Nanobody mutants against an HK97 gp10 family phage protein

The nanobody covers an arginine-rich surface of an HK97 gp10 family phage protein from Streptomonospora, where a helix and nearby loops meet two strands. Every structure and binding effect described here is computed, not measured.

Target: MRNHDRLTPSQQEALLREIGRTLVKAAPRNWDELTLECDALFDFSTTKATAVLDDGSTEQVSTPAEVAVKLGQLRAGMYSPGKGTWYKAVYRVTRPGRFKVHYSYDEEPSFPIPTHDHDFLVDSRVYPRDNDATPDWLRRRLAAALEAEAIAKANGN

Starting nanobody, numbered sequentially: QVQLQESGGGLVQAGGSLRLSCAASGRTFSLAEMGWFRKAPGKEREFVAAISLGDGYTYYADSVKGRFAFSRDNAKNTVYLQMNSLKPEDTAVYYCVASDDFFDFDNPNNPNLYWGQGTQVTVSS

Co-folded model of the target and the binder:
Amino acid sequence: MRNHDRLTPSQQEALLREIGRTLVKAAPRNWDELTLECDALFDFSTTKATAVLDDGSTEQVSTPAEVAVKLGQLRAGMYSPGKGTWYKAVYRVTRPGRFKVHYSYDEEPSFPIPTHDHDFLVDSRVYPRDNDATPDWLRRRLAAALEAEAIAKANGN
Amino acid sequence: QVQLQESGGGLVQAGGSLRLSCAASGRTFSLAEMGWFRKAPGKEREFVAAISLGDGYTYYADSVKGRFAFSRDNAKNTVYLQMNSLKPEDTAVYYCVASDDFFDFDNPNNPNLYWGQGTQVTVSS
């Protein structure tokens, strides 16, 4: 994996600001708080955006495609050798213009359509982790994916 | 390349009112925020009030809430600050401020702010 493509803190902030500007443009006019949730693997991600409105109600916000692109750039640029990258991010925008982001490196991502163990193996080959940075749920998925791959090679070769 | 021109400052007695105006010209099509800061003698510049140009949302420093009211004229790229119930503590040079960026508008050290030249407001007791 490319250590030289790592984003600086300033570059990470610039991407986060671009994401926030895009969300604000997509938001309903009476929003008070925007939340963007991202669950991601290599080239596979989901995003969900919601607005809390000034009357306290909530509304789903359509996320422009460029948000997913920028989150992908952020995820790739936050890779640290032996530590991997994050699987989940929660990004909040409030008034007056502020944002806050939380990244989860060790929580299993959640997707609306079931994933295969192989999807995690692909991601881990791109963003490798040392054994001590590999949570138990990930270790189990990688072991299952490697076994399935070995069986496939024995049958298809 | 945004120019900001303030007007409406002056001398007023405590309890009085003034209306500040700010006209923006130049590259104004991308502006996201417009508002006001003030600098009192011996104090740092502080945020007063702003309007988000995208949806008209207004917000105020705690010290002026309920006394100051913001409005705008989109056709003229002009914003107004109605200042009521003025106090001697409101004495300051008031600066019109604008930004292309939604974020950190209320931070006087934000390098992305465009600043006007200021207009003096003096509130006597």
């Amino acid at each position: 994996m490319r250590n030289h493509d790592r984003l600086t803190p300033s570059q990470q902030e610039a991407l986060l600001r671009e994401i926030g500007r895009t969300l604000v443009k997509a938001a309903p006019r009476n929003w008070d708080e925007l939340t963007l949730e991202c669950d991601a693997l290599f080239d596979f991600s989901t995003t969900k955006a919601t607005a809390v409105l000034d009357d306290g109600s909530t509304e789903q916000v359509s996320t422009p495609a460029e948000v997913a692109v920028k989150l992908g750039q952020l995820r790739a640029g936050m890779y640290s050798p032996g530590k991997g990258t994050w699987y989940k991010a929660v990004y909040r925008v409030t008034r007056p213009g502020r944002f806050k982001v939380h990244y989860s490196y060790d929580e299993e991502p959640s997707f609306p359509i079931p994933t295969h163990d192989h999807d995690f193996l692909v991601d881990s080959r791109v963003y490798p982790r040392d054994n001590d940075a590999t949570p138990d749920w990930l270790r189990r998925r990688l072991a299952a994916a490697l076994e399935a791959e070995a069986i496939a090679k024995a049958n298809g070769n | 390349q945004v120019q900001l021109q303030e007007s409406g400052g002056g001398l007023v007695q405590a309890g009085g009112s003034l209306r500040l105006s700010c006209a923006a010209s130049g590259r104004t099509f991308s502006l996201a925020e417009m508002g006001w800061f003030r600098k009192a003698p011996g104090k740092e510049r502080e945020f007063v009030a702003a309007i988000s140009l995208g949806d008209g949302y207004t917000y105020y420093a705690d010290s002026v809430k309920g006394r100051f009211a913001f409005s705008r004229d989109n056709a003229k790229n002009t914003v107004y600050l109605q200042m009521n119930s003025l106090k001697p503590e409101d004495t300051a040079v008031y600066y019109c401020v604008a930004s292309d960026d939604f974020f950190d508008f209320d931070n006087p050290n934000n390098p992305n702010l465009y600043w006007g030249q200021g207009t003096q407001v003096t509130v006597s007791s």

The binder's CDR3 lays F102 against target V24, W31 and G97, and F103 against target R17, G20, V93 and G97 through F99. Binder D101, D104 and D106 form salt bridges among target R17, R21 and R98. In CDR2, D55 pairs with target R95, while Y57 and Y59 rest on target R95 and P96, respectively. All mutations are in the binder, each made on the running best, initially this starting design.

Mutant 1. Y57N/Y59F/F102W/F103L is predicted to bind much more weakly. The complex cannot be modelled reliably, so its new contacts are unknown. Aromatic rings that met target R95, P96 and the patch around G97 all change together, and none can be blamed individually.

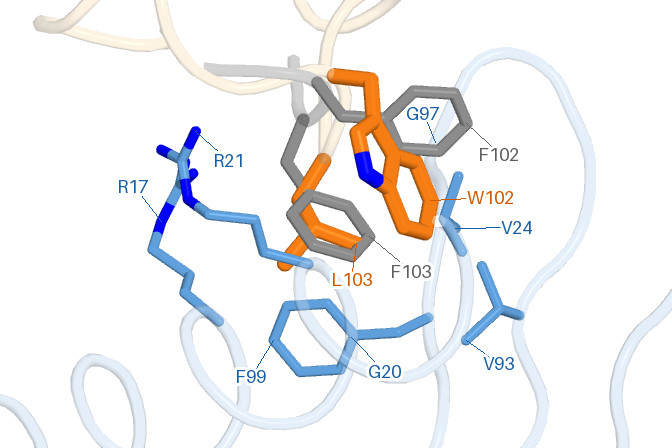
F103L and F102W near target R17, V24 and F99, with old side chains gray, new ones orange and target residues blue. Dashes in these pictures mark polar contacts in a single prediction; the discussion ignores those that don't recur across predictions.

Mutant 2. D100Y/F102I is predicted to strengthen binding. In CDR3, D100 had no lasting contact, and Y100 just grazes target R21. I102 keeps target V24 and meets R21, giving up the ring's contacts with W31 and G97. A compact hydrophobe may suit this spot, though either mutation could supply the gain. Both enter the running best.

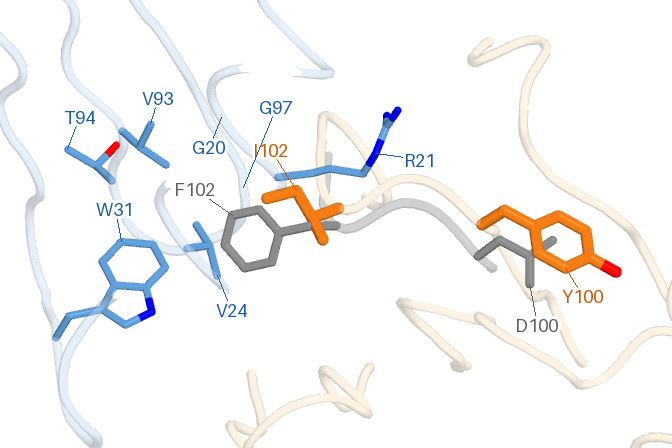
F102I and D100Y near target R21, V24 and W31.

Mutant 3. For S52R/Y59W/F103Y/D106Y, the predicted effect is strongly negative, with no trustworthy placement of the binder. D106 loses the charge that paired with target R98, position 103 gains a hydroxyl in largely nonpolar surroundings, and CDR2 gains an arginine near target R95. Any of these could contribute.

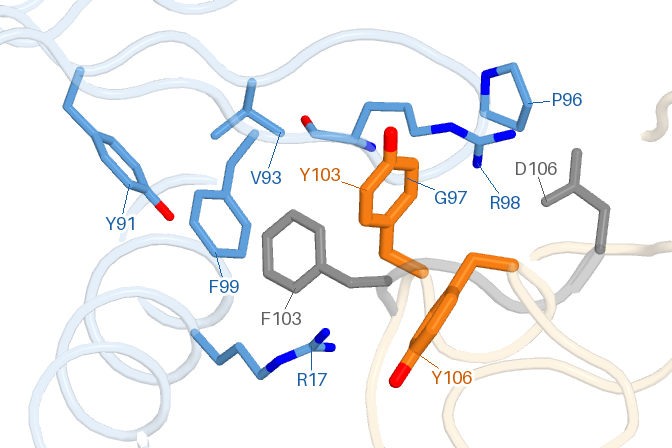
F103Y and D106Y, overlaid on the earlier pose, near target V93, R98 and F99.

Mutant 4. S52R/Y100F/I102Q/D106Q is predicted to weaken binding sharply, and its binding geometry is uncertain. Glutamine replaces both the hydrophobe against target V24 and the acid paired with target R98. Those losses are plausible causes but cannot be separated from the changes at 52 and 100.

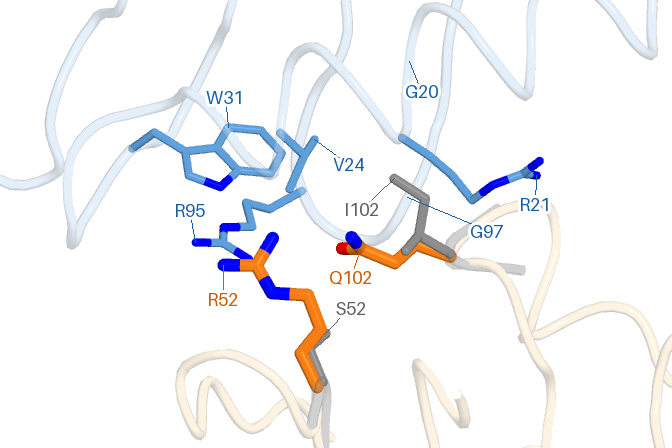
I102Q and S52R, overlaid on the earlier pose, near target V24 and R95.

Mutant 5. D55E/I102L is predicted to bind far more weakly, with no dependable model of the complex. Both changes are conservative: glutamate lengthens the acid that met target R95, and leucine moves the branch point of the side chain against target R21 and V24. Exact shape may matter at one or both sites.

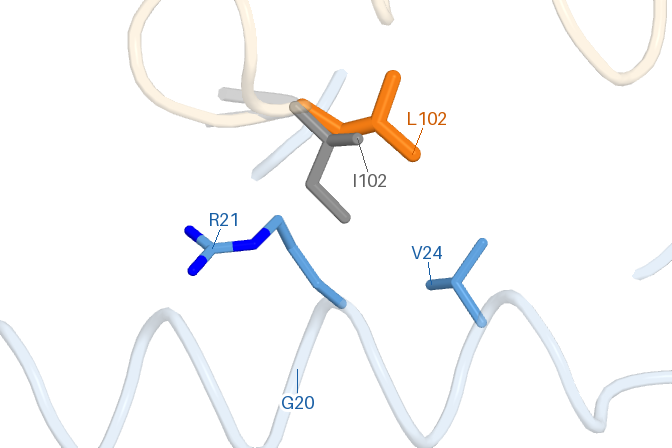
I102L, overlaid on the earlier pose, near target G20, R21 and V24.

Mutant 6. With S52H/I102K/F103L/D106N, predicted binding weakens greatly and the interface is unresolved. The mutant puts a positive charge where I102 met target R21 and V24, removes the F103 ring and neutralizes a partner of target R98. The damage may have several sources.

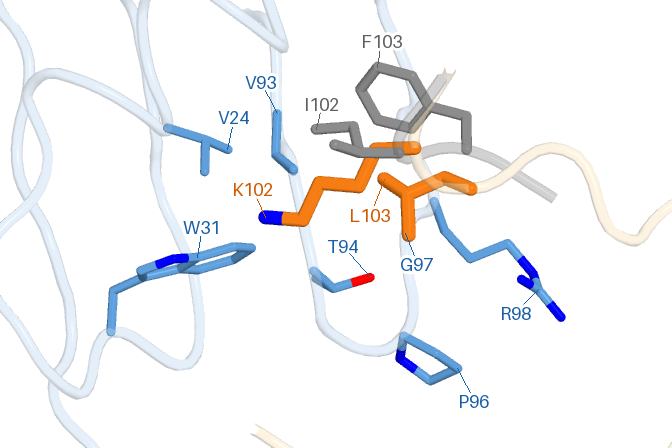
F103L and I102K, overlaid on the earlier pose, near target V24, V93 and R98.

Mutant 7. E33K/S52D/I102F/F103L has a large negative predicted effect, again without a reliable pose. E33, in CDR1, had no persistent contact, and F102 restores a starting residue. Leucine may fill the space between target R17 and F99 less well than F103, but this mutation is never tested alone.

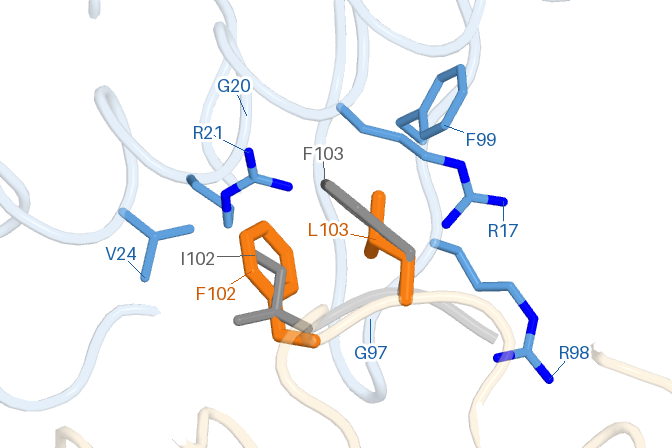
F103L and I102F, overlaid on the earlier pose, near target R17, V24 and F99.

Mutant 8. S52F/D55R/Y57W/N112S is predicted to weaken binding greatly, leaving the binder's position in doubt. Three mutations add bulk near target R95, and D55R turns its salt-bridge partner into a like charge, so crowding or repulsion could be responsible. N112, in CDR3, had no stable contact to lose.

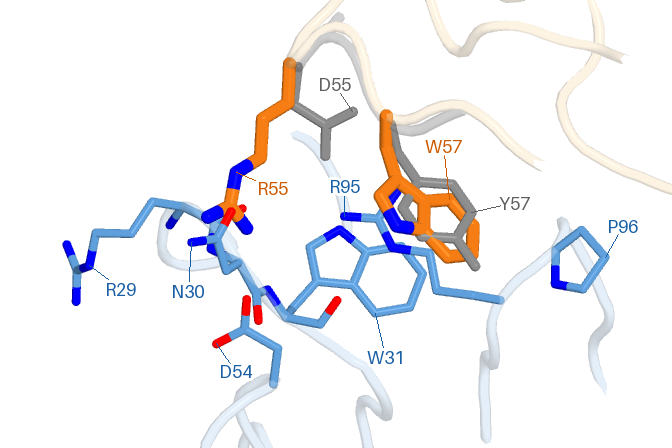
Y57W and D55R, overlaid on the earlier pose, near target R29, R95 and P96.

Mutant 9. S52V is predicted to bind more tightly. Valine, like serine, only brushes target R95, but other contacts shift: binder Y57 reaches target P96, I102 reaches target W31, and D101 trades its salt bridge with target R21 for simple packing. The small branched side chain may help indirectly by settling CDR2. V52 is carried forward.

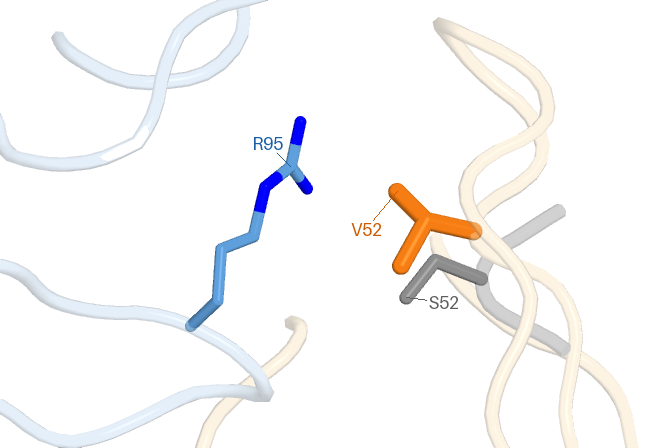
S52V beside target R95.

Mutant 10. N112Y leaves predicted binding essentially unchanged. Asparagine now skims target R17, and tyrosine lies against it more fully. Aromatic rings often pair well with arginine, yet this added contact brings no clear gain, and the running best keeps N112.

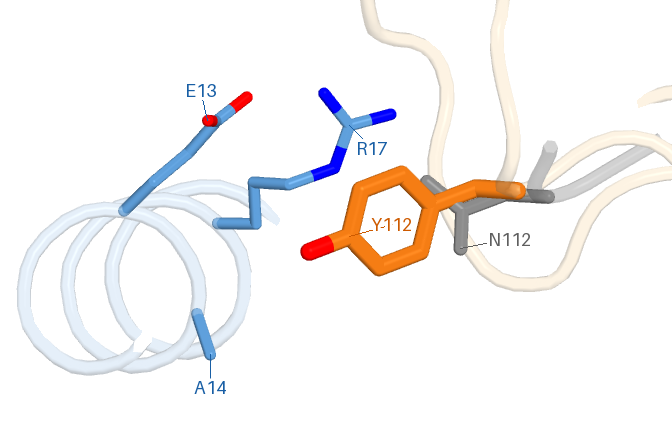
N112Y near target E13, A14 and R17.

Mutant 11. The predicted effect of I102T/D106Y is strongly negative. T102 hydrogen-bonds to the backbone of target P96 in place of isoleucine's contacts with V24, W31 and G97. Y106 leans on target R98 without the salt bridge. Binder D101 switches its salt bridge from target R17 to R21, while D55 leaves target R29 and F103 leaves target R98. The new interactions apparently cannot repay these losses.

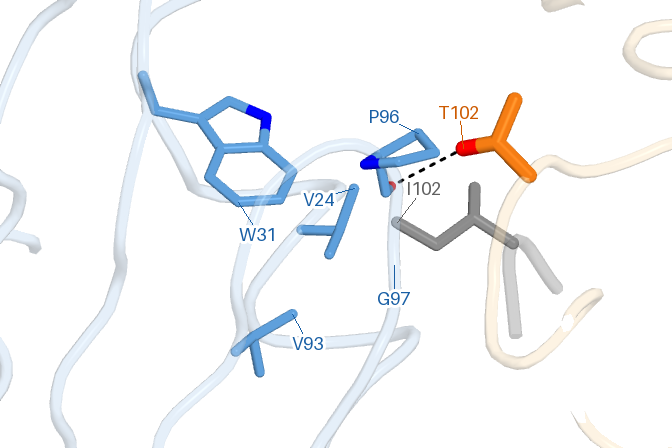
I102T near target V24, W31 and P96.

Mutant 12. D55W is predicted to bind much more weakly, and no credible complex emerges. Aspartate lay against target R29 and formed a salt bridge with R95. This single mutation shows that the position matters, though lost charge and added bulk are both possible reasons.

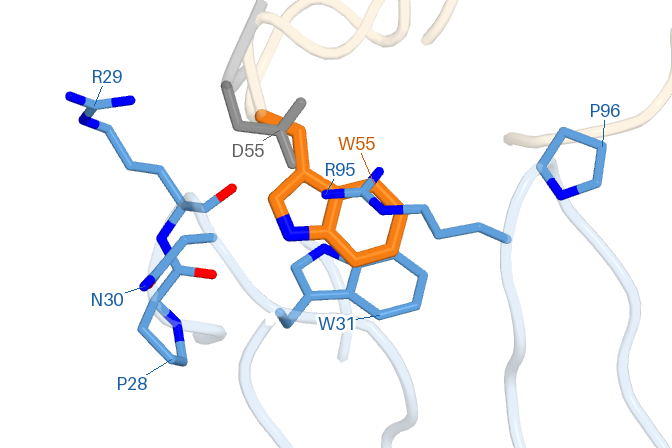
D55W, overlaid on the earlier pose, near target R29, W31 and R95.

Mutant 13. D55G/Y57R/D101S/D106V is predicted to weaken binding severely, with an uncertain pose. It removes acids paired with target R95, R17 and R98, and replaces the ring against R95 and P96 with arginine. The combination probably undoes much of the charge match with this basic surface.

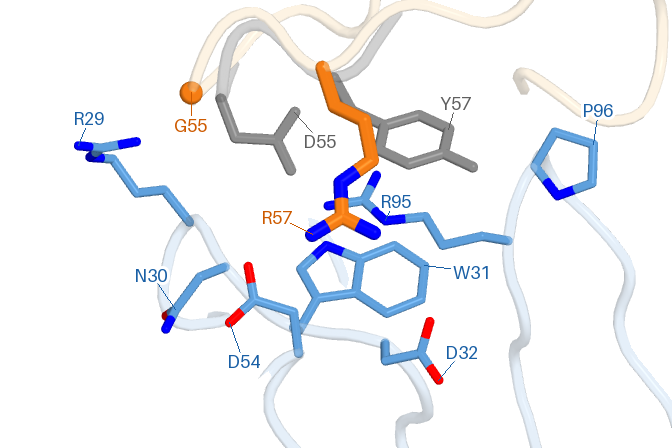
Y57R and D55G, overlaid on the earlier pose, near target R29, R95 and P96.

Mutant 14. For Y59W/S99A/N109D/N112Y, the predicted effect is positive. W59 offers target P96 a broader ring, and Y112 lies against target R17. Positions 99 and 109 in CDR3 make no lasting contact before or after, though D109 adds negative charge. Binder D104 also moves near the like-charged target E13. N112Y alone was neutral, so the gain probably involves the other mutations, but none is isolated. All four join the running best.

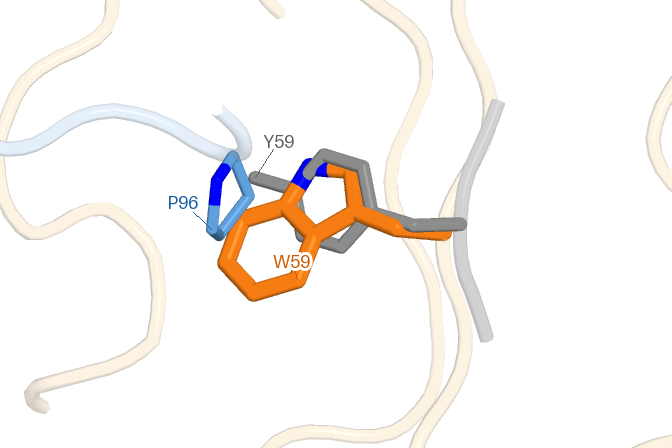
Y59W beside target P96.

Mutant 15. D106S is predicted to weaken binding greatly. The salt bridge with target R98 disappears, and serine finds no regular partner. Binder D104 no longer sits close to target E13, but any relief is evidently insufficient. This isolated change points to the D106 charge as important, consistent with every earlier mutant that removed it.

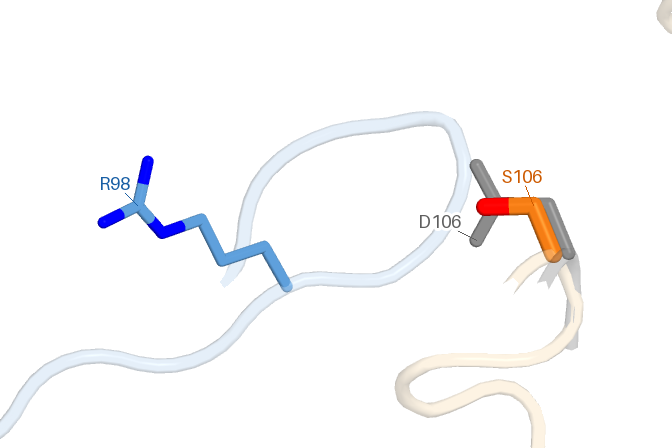
D106S beside target R98.

Mutant 16. G54K makes no appreciable difference to predicted binding. This CDR2 position keeps its backbone hydrogen bond to target R29, and lysine adds hydrogen bonds to the backbone of target V24, K25 and A27. The cost of ordering and desolvating a flexible side chain may cancel their benefit. G54 stays.

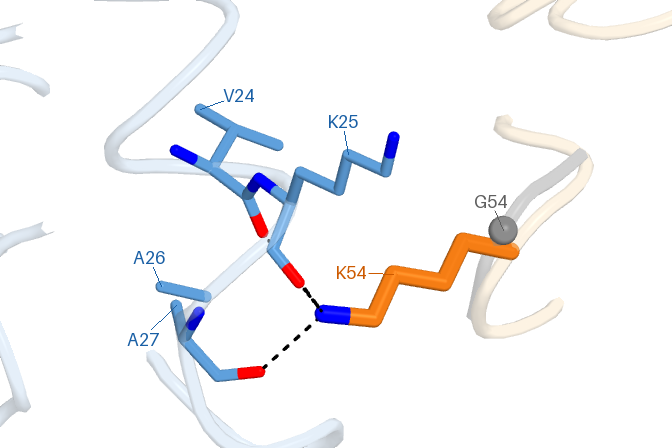
G54K near target V24, K25 and A27.

Mutant 17. D55K/Y112M is predicted to bind far more weakly. D55 had a salt bridge with target R95, a hydrogen bond to W31 and contact with R29, whereas lysine only grazes R29. M112 keeps just a light touch on target R17. Binder G54, D101 and F103 also lose contacts with target R29, R21 and R98, respectively. Charge reversal at 55 is the likelier cause, given the earlier results there, but it is not isolated.

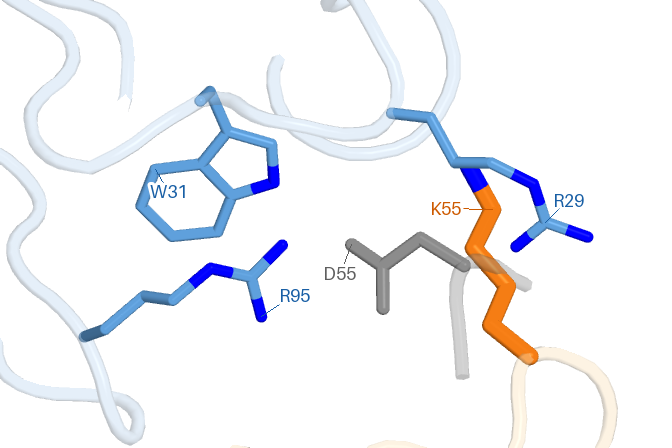
D55K near target R29, W31 and R95.

The best design overall is mutant 14, which carries S52V/Y59W/S99A/D100Y/F102I/N109D/N112Y relative to the start. It is predicted to bind much more tightly than the starting nanobody, and its interface is modelled with confidence.

Final nanobody: QVQLQESGGGLVQAGGSLRLSCAASGRTFSLAEMGWFRKAPGKEREFVAAIVLGDGYTWYADSVKGRFAFSRDNAKNTVYLQMNSLKPEDTAVYYCVAAYDIFDFDNPDNPYLYWGQGTQVTVSS

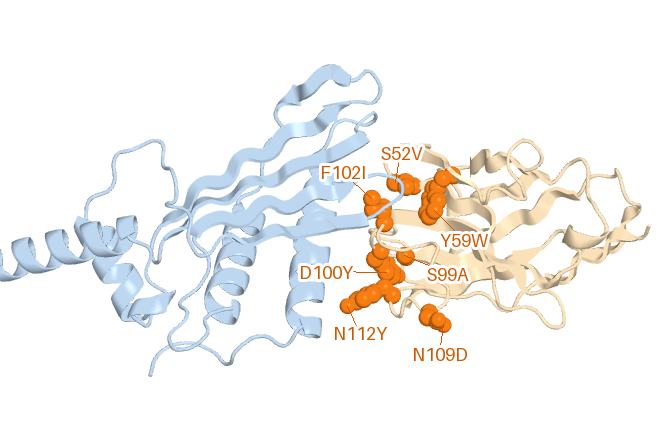
The final complex, with the target pale blue, the binder pale orange and side chains that differ from the start as orange spheres.

On this target, the predictions favor a hydrophobic center ringed by acids that meet arginines. The center is binder F103, spanning target R17, G20, V93 and G97 through F99, with I102 against target V24, W31 and G97. Support for these two side chains comes only from combined mutations. Single mutations support aspartate at 55, facing target R95, and at 106, facing target R98. Binder D101 and D104 add salt bridges to target R17 and R98, although their individual worth is untested.

In CDR2, the predictions favor a small valine at 52, and the best design keeps aromatics at 57 and 59 over target R95 and P96. They argue against removing or reversing the interface acids and, less directly, against polar residues at 102 or replacing F103. Extra contacts at 54 or 112 are not predicted to strengthen binding on their own.